Scientist: The target is a DUF5655 domain-containing protein from Mycobacteriaceae: MTVVDDWQRTCSEFRIEEIWTGVFASGFGEVGDGRSFSFHTEQHRLVVDIYRPRLAGPVPHDEDVVARGSRHLFEIDVTDERSLAAAVRDVVSGLTR

The starting nanobody, numbered sequentially along its chain, is: QVQLVESGGGSVQAGGSLRLSCAASGQTSRINNFGWFRQAPGKEREGVAALSARYGATYYADSVKGRFTVSLDNAKNTVYLQMNSLKPEDTALYYCAANLFWPHLSLREERYNYWGQGTQVTVSA

Folding the sequences together gives this model.
């Protein structure tokens, strides 16, 4: 029984739960410290919201945002999942330390 | 990709009720949130109500809480705004909006990708 190591490695780590590529790219995930995040494209920027831990319901609201950041999409290929995910990770990392 | 068409606007006296409809068509299975917005002449457009298509959760501006109700009929891909106890201050062009953005339920217009043309609501004193 070696499944325990996989559980311990994946708990409390950054991950993207859902990701949609394209002109209206969007998605959400977990920071790794109990906070969740979402991202979307808005004009020519990638926007990320970080939400407070322990949300009251299944969907965060405007009042749940504890940090917000963005970056220009100039050199990000939003049709490529890996490019988008890397950009999201960078923005989240900058917002959370 | 997604088209939104509002209907149900009209004129009513203060204290009255109206129900707005917004029929969605196109790639509707990708819609995460619907929103209702309004714009009075000479003012900025403001969020009124939002609904999560996935969870059914709702979110209202303070100015309409208890008077307006947003709902969704998934079978018809139609979102409704029931407006009760209408006031002259509710007079505006009302817009339906949708986004593919998940999971944030918002009243900020920059979070919505698709917009209808609007339907006029006029409330006389």
């Amino acid at each position: 029984m070696t499944v325990v190591d996989d559980w311990q490695r994946t708990c409390s780590e950054f991950r993207i739960e859902e990701i949609w590529t394209g002109v209206f790219a969007s998605g959400f995930g977990e920071v790794g410290d109990g906070r969740s995040f979402s991202f979307h494209t808005e004009q020519h920027r990638l926007v990320v919201d970080i939400y407070r831990p322990r949300l009251a319901g299944p969907v965060p609201h405007d009042e749940d945002v504890v940090a917000r950041g963005s970056r220009h999409l100039f050199e990000i290929d939003v049709t490529d999942e890996r490019s988008l995910a890397a950009a999201v990770r960078d923005v989240v990392s900058g917002l959370t330390r | 990709q997604v088209q939104l068409v509002e209907s149900g606007g009209g004129s009513v006296q203060a204290g009255g009720s109206l129900r707005l409809s917004c029929a969605a068509s196109g790639q509707t299975s990708r819609i995460n949130n619907f929103g209702w917005f309004r714009q009075a002449p000479g003012k900025e457009r403001e969020g009124v109500a939002a609904l999560s298509a996935r969870y059914g959760a709702t979110y209202y501006a303070d100015s309409v809480k208890g008077r307006f109700t947003v709902s969704l009929d998934n079978a018809k891909n139609t979102v409704y705004l029931q407006m009760n106890s209408l006031k002259p201050e509710d007079t505006a062009l009302y817009y339906c909006a949708a986004n593919l953005f998940w999971p944030h339920l918002s009243l900020r217009e920059e979070r919505y990708n698709y917009w209808g043309q609007g339907t006029q609501v006029t409330v006389s004193a």

All structures and effects on binding here are computed, and none has been measured.

In the first trial, what does Arg30Tyr/Ser106Ala do, in the binder's CDR1 and CDR3?

Colleague: It is predicted to destabilize the complex, so the starting design remains the baseline. Arg30 lies against the target's Trp20, and Ser106 hydrogen-bonds to target Asp62. Alanine lacks the hydroxyl for that bond, a possible cost, but the variant cannot be placed reliably.

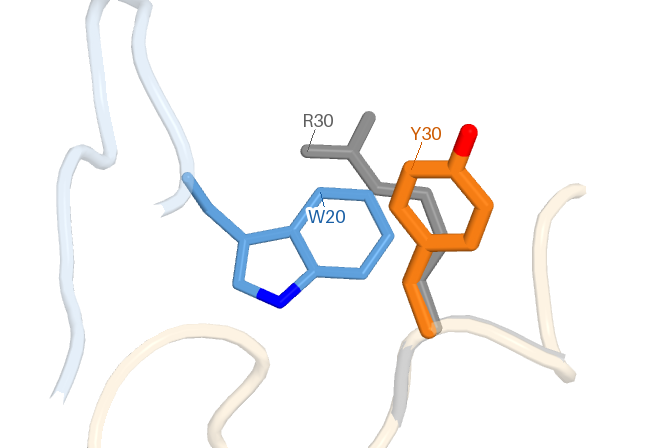
Arg30Tyr near target Trp20, overlaid on the earlier pose, with the old side chain gray, the new one orange and target residues blue. Here and below, any dashes link polar atoms that lie close in one sampled model; the text goes by what most predictions agree on, which may be fewer bonds.

Scientist: What about Tyr55Val/Ser106Tyr?

Colleague: The pair is predicted to destabilize the complex greatly, leaving its geometry uncertain. Tyr55, in CDR2, rests on target Pro58 and Val59. Valine may be too short to cover that nonpolar patch, while tyrosine may be too bulky for serine's place beside target Asp62.

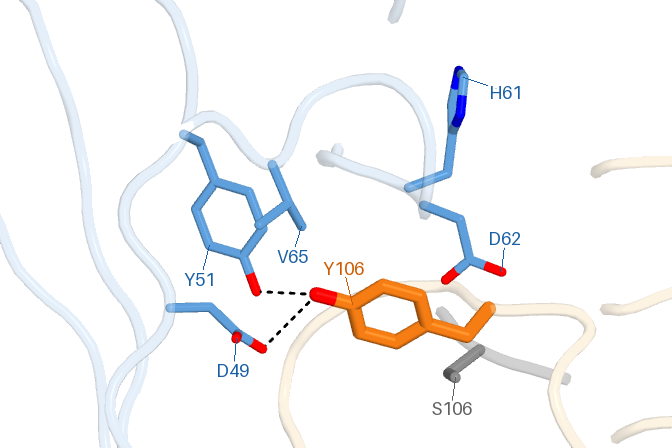
Ser106Tyr with target Asp49, Tyr51, His61, Asp62 and Val65.

Scientist: And Tyr55Glu/Leu105Asn/Glu110Asp?

Colleague: Strong destabilization is predicted, with no dependable pose. Leu105, in CDR3, leans on target His61 while its backbone hydrogen-bonds to that of target Pro60. Polar replacements at 55 and 105 probably sacrifice packing, and Asp110 retains the negative charge that sits near target Glu42 in the baseline.

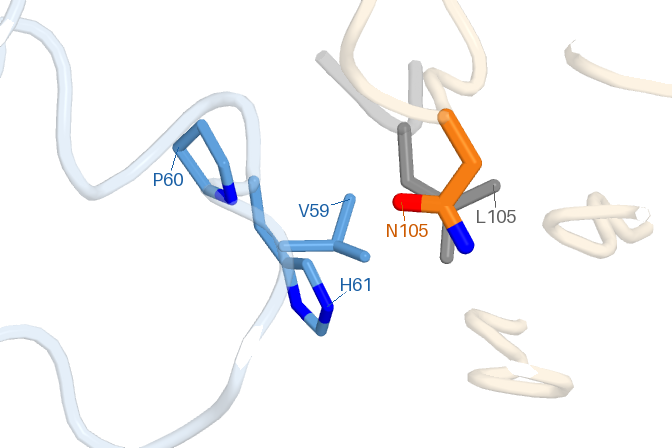
Leu105Asn overlaid on the earlier pose, beside target Val59, Pro60 and His61.

Scientist: How does Ser29Phe/Pro103Phe fare?

Colleague: It is predicted to stabilize the complex greatly, and becomes the baseline. Pro103, in CDR3, touches target Phe28 and Pro60; phenylalanine keeps both and also reaches Ser38 and Tyr51. Its ring plausibly fills this partly aromatic surface better. Position 29 makes no lasting contact before or after, though neither swap is tested alone.

The binder also shifts. Its Arg30, Arg54 and Ala57 now meet target Phe24, Trp20 and Val59, respectively, while its Tyr55, Trp102 and Arg108 lose their packing against target Pro58, Phe28 and Asp62.

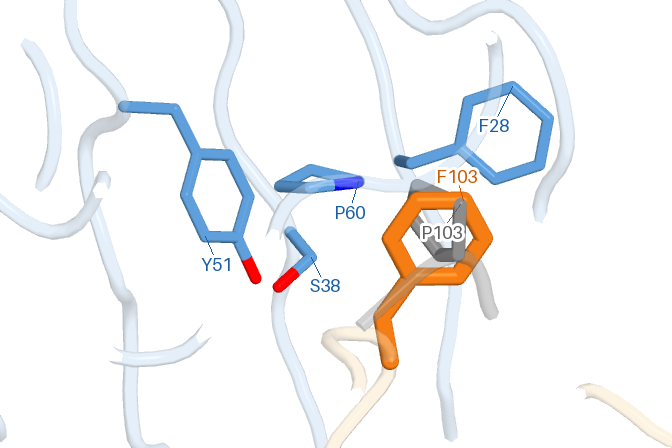
Pro103Phe among target Phe28, Ser38, Tyr51 and Pro60.

Scientist: What happens with Phe101Pro/His104Pro/Ser106Gly, all in CDR3?

Colleague: They are predicted to destabilize the complex severely, and no clear arrangement emerges. In the baseline, Phe101 makes a backbone hydrogen bond to target His40, His104 bonds to target Tyr51 and Asp62, and Ser106 bonds to that same aspartate. The swaps remove both polar side chains, and the prolines may also distort the loop.

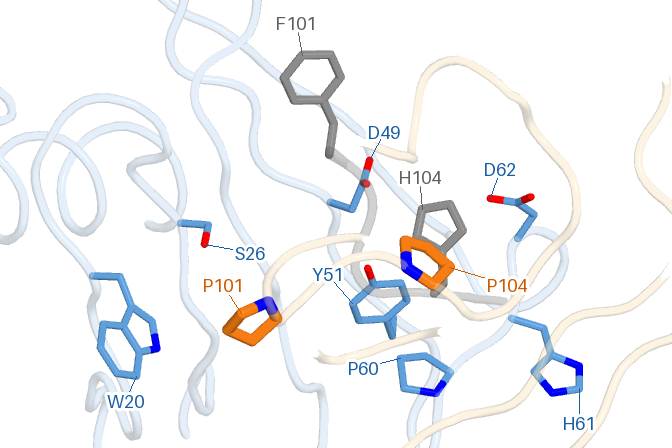
His104Pro and Phe101Pro with target residues including Trp20, Tyr51 and Asp62.

Scientist: And Tyr59Ser/Phe101His/Arg111Trp?

Colleague: The prediction is a much less stable complex. Tyr59, in CDR2, packs against target His61 and Glu63 and hydrogen-bonds to the latter; serine only grazes His61. Trp111 lies against target Asp62 and Arg68 but gives up arginine's salt bridge to Asp62, and binder His104 loses its bond there too. His101 preserves phenylalanine's contacts, so the losses elsewhere seem the likelier cause.

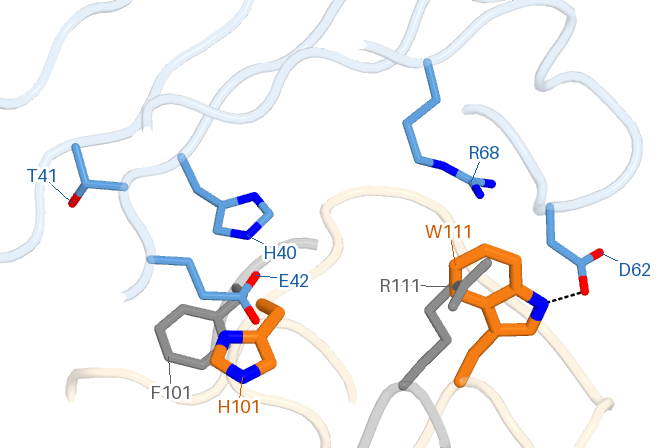
Phe101His and Arg111Trp with target His40, Glu42, Asp62 and Arg68.

Scientist: What comes of Arg30Ser/Phe103Ile/Arg111His?

Colleague: This set is predicted to destabilize the complex. Ile103 keeps target Phe28 and Pro60 and adds Val59, but misses Ser38 and Tyr51, suggesting that the ring's reach matters. Ser30 lets go of target Phe24, and His111 loses the salt bridge to target Asp62. Other contacts rearrange too, so the cost cannot be assigned to one swap.

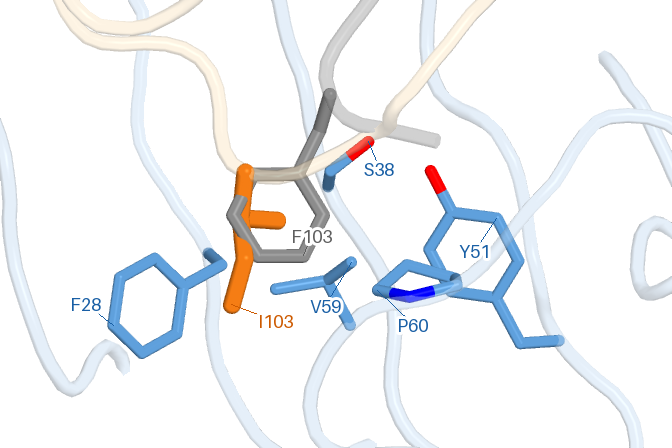
Phe103Ile among target Phe28, Ser38, Tyr51, Val59 and Pro60.

Scientist: How about Ser52Phe/Phe101Trp/Leu105Arg/Ser106Leu?

Colleague: Together they are predicted to destabilize the complex sharply. Ser52 skims target Val59, Phe101 lies on target His40 and Glu42, and Leu105 and Ser106 follow the target's stretch from Val59 to Asp62. Every replacement is larger, so crowding is plausible, though there is no trustworthy pose to confirm it.

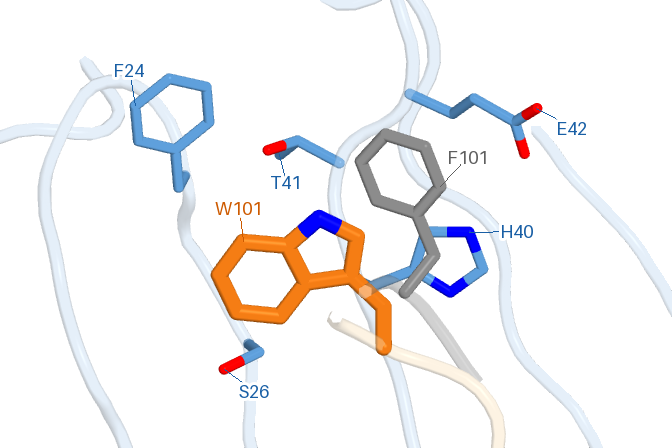
Phe101Trp overlaid on the earlier pose, near target Phe24, Ser26, His40 and Glu42.

Scientist: What does Phe34Ile/Leu100Ile/Phe101Lys do?

Colleague: It is predicted to stabilize the complex, and all three swaps enter the baseline. Lys101 still packs against target His40 and Glu42, and its positive tip adds a salt bridge to Glu42. That pairing is the likeliest explanation. Positions 34 and 100 have no persistent target contact in either form, but could affect loop shape.

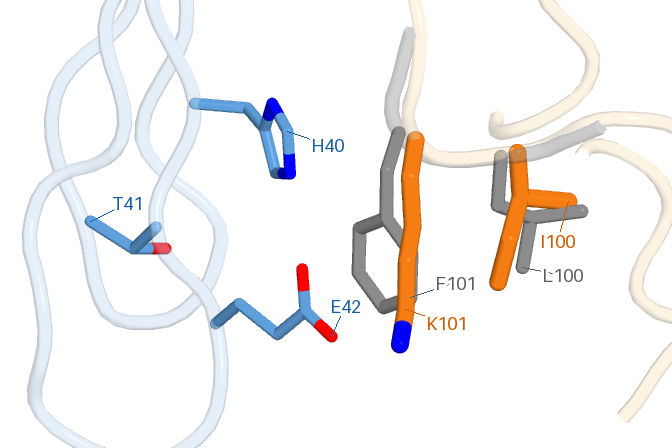
Phe101Lys and Leu100Ile with target His40, Thr41 and Glu42.

Scientist: And Trp102Asn/Leu105Ile/Ser106Tyr/Arg108Ser?

Colleague: A large destabilization is predicted, with the binder's placement unresolved. Trp102 spans target His40, Val47, Asp49 and Arg68, a surface asparagine probably cannot cover. The swaps also replace Ser106 and Arg108, which hold target Asp62 by a hydrogen bond and a salt bridge, and reshape the side chain lying on target Val59 and His61.

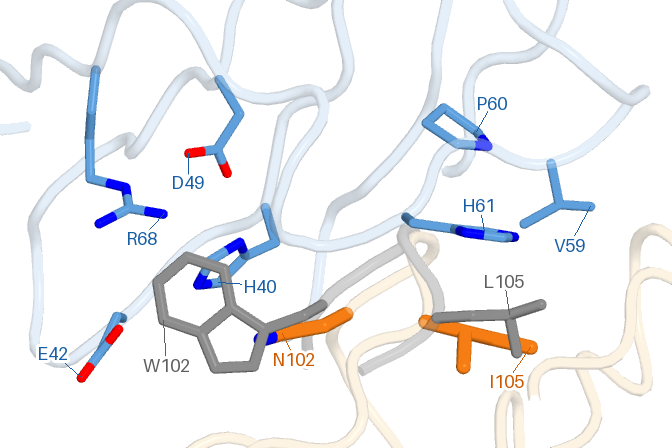
Trp102Asn and Leu105Ile overlaid on the earlier pose, with target His40, Asp49, Val59, His61 and Arg68.

Scientist: Where does Tyr55Asp/Tyr59Glu/Leu105Val lead?

Colleague: To a complex predicted to be far less stable, without a reliable structure. Tyr55 now covers target Phe28 and Val59, unpromising neighbors for a charged aspartate. Glu59 might be repelled by target Glu63, the tyrosine's hydrogen-bond partner, and Val105 has less reach than leucine.

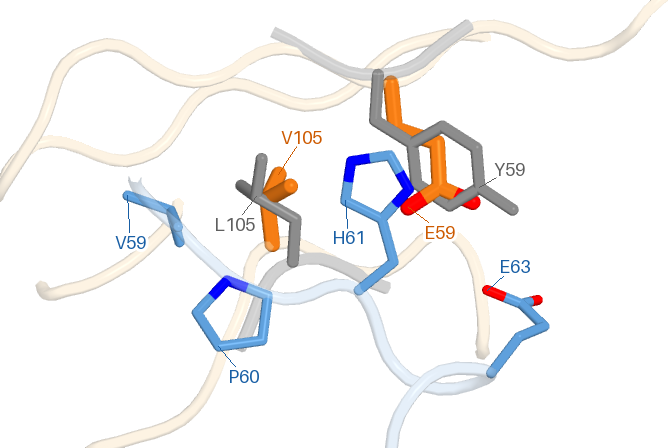
Leu105Val and Tyr59Glu overlaid on the earlier pose, beside target Val59, Pro60, His61 and Glu63.

Scientist: What about Leu105Ile/Arg111Gln?

Colleague: These swaps are predicted to destabilize the complex. Ile105 keeps the backbone bonds to target Pro60 and Asp62 and the packing on His61, but loses Val59, perhaps because it branches closer to the backbone. Gln111 merely brushes target Asp62 where arginine forms a salt bridge, and binder His104 loses its bond to that aspartate. Either swap could be responsible.

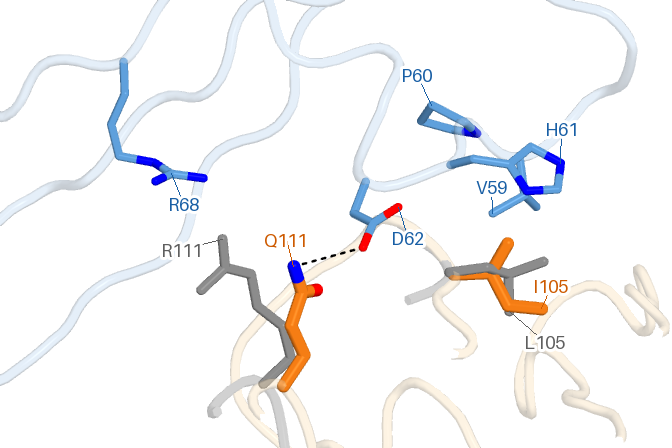
Leu105Ile and Arg111Gln with target Val59, Pro60, His61, Asp62 and Arg68.

Scientist: How does Tyr55Glu/Phe103Asn/Arg108Leu turn out?

Colleague: It is predicted to destabilize the complex heavily, and the new contacts cannot be read with confidence. Tyr55 and Phe103 both rest on target Phe28, so polar replacements probably strip nonpolar cover from that region. Leu108 also cannot reproduce arginine's salt bridge to target Asp62.

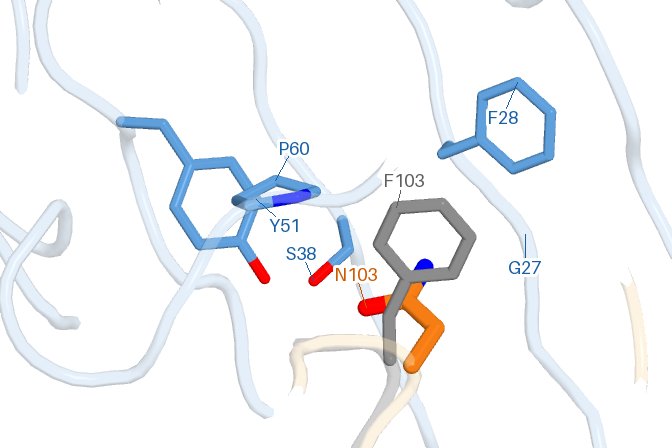
Phe103Asn overlaid on the earlier pose, among target Phe28, Ser38, Tyr51 and Pro60.

Scientist: And Asn33Ser/Tyr55Phe/Ala57Ser/Trp102Tyr?

Colleague: The combination is predicted to stabilize the complex and is carried forward as the baseline. Phe55 keeps target Phe28 and Val59, suggesting that tyrosine's hydroxyl is dispensable there. Ser57 touches target Val59 as alanine does, and position 33 still has no consistent contact. Tyr102 retains target His40 but gives up Val47, Asp49 and Arg68. These contacts do not explain the gain.

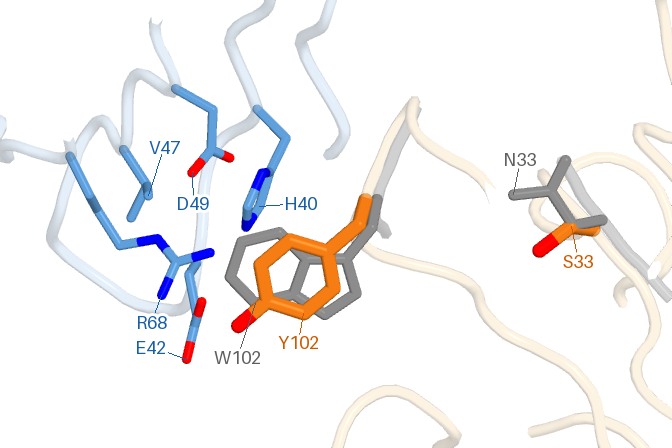
Trp102Tyr and Asn33Ser with target His40, Glu42, Val47, Asp49 and Arg68.

Scientist: What is the effect of Phe55Tyr/Tyr59Phe/Leu105Tyr?

Colleague: Substantial destabilization of the complex is predicted. Phe59 keeps target His61 but, lacking a hydroxyl, loses the bond to Glu63, along with the packing there. Tyr55 trades target Phe28 for Pro58, while Tyr105 preserves leucine's contacts. Losing target Glu63 is a plausible cause, though it is not isolated.

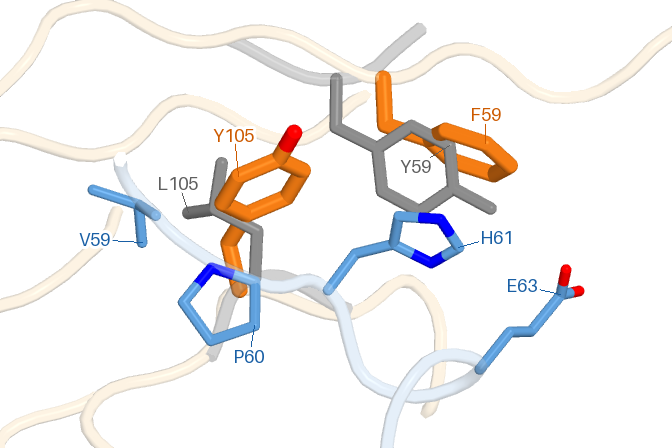
Leu105Tyr and Tyr59Phe beside target Val59, Pro60, His61 and Glu63.

Scientist: How about Phe55Leu/Tyr59Pro/Tyr102Asn?

Colleague: This trial is predicted to destabilize the complex greatly and yields no convincing pose. It removes the rings that meet target Phe28 and Val59, His61 and Glu63, and His40, respectively. Smaller side chains probably cover less of each surface, and proline may disturb the binder's backbone.

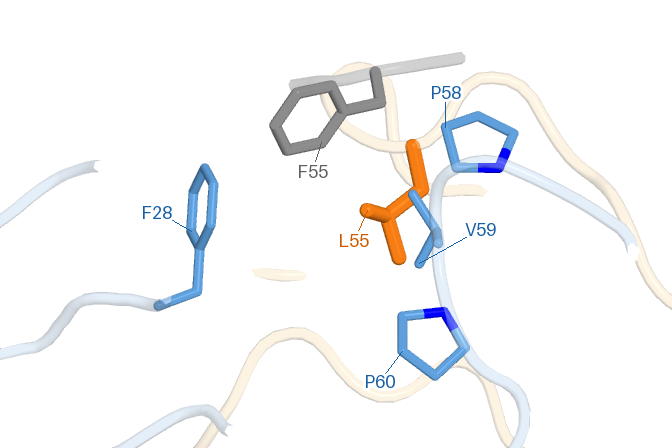
Phe55Leu overlaid on the earlier pose, near target Phe28, Pro58, Val59 and Pro60.

Scientist: And Phe29Trp/Phe55Met/Leu105Asn?

Colleague: The complex is predicted to be strongly destabilized, with its arrangement in doubt. Phe29 has no regular target contact, but Phe55 and Leu105 share target Val59. Flexible methionine may fit there less well than a flat ring, and polar asparagine is probably a poor substitute for leucine.

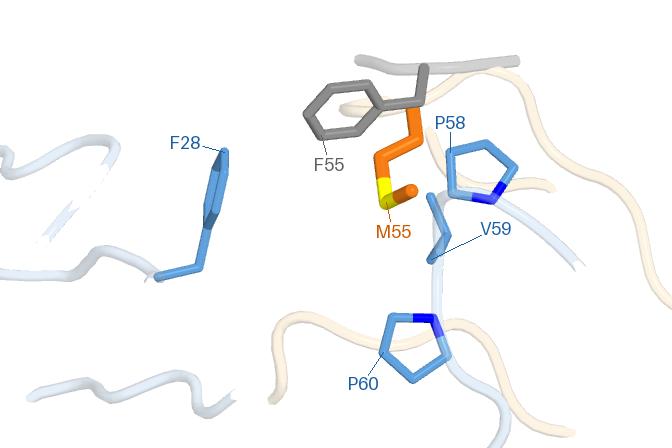
Phe55Met overlaid on the earlier pose, near target Phe28, Pro58, Val59 and Pro60.

Scientist: Which design is best overall?

Colleague: The one carrying Ser29Phe/Asn33Ser/Phe34Ile/Tyr55Phe/Ala57Ser/Leu100Ile/Phe101Lys/Trp102Tyr/Pro103Phe. It is predicted to form a far more stable complex than the starting design, with a confidently modelled interface.

Its sequence is: QVQLVESGGGSVQAGGSLRLSCAASGQTFRINSIGWFRQAPGKEREGVAALSARFGSTYYADSVKGRFTVSLDNAKNTVYLQMNSLKPEDTALYYCAANIKYFHLSLREERYNYWGQGTQVTVSA

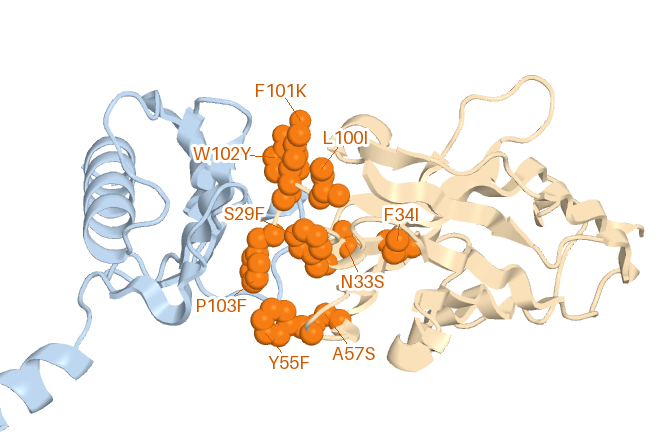
The whole final complex, with the target pale blue, the binder pale orange and side chains that differ from the start as orange spheres.

Scientist: So what does this target want from a binder?

Colleague: The predictions favor a CDR3 that follows the target's stretch from Val59 to Asp62 and reaches onto the neighboring strands. That means an aromatic Phe103 against target Phe28, Ser38, Tyr51 and Pro60, and a nonpolar Leu105 against target Val59 and His61. Target Asp62 takes hydrogen bonds from binder His104 and a small Ser106, plus a salt bridge from Arg111. A positive Lys101 complements target Glu42, with binder Tyr102 beside it on target His40.

In CDR2, they favor a ring at 55 over target Phe28 and Val59, and a tyrosine at 59 whose hydroxyl can reach target Glu63. Binder Arg54 pairs with target Glu18, though no trial varies it.

They disfavor designs with acidic residues at binder positions 55 or 59, smaller side chains at 103, replacements for Leu105 or Ser106, new prolines at contact positions, or loss of the charge at 111. Because every trial combines swaps, each of these preferences remains an inference.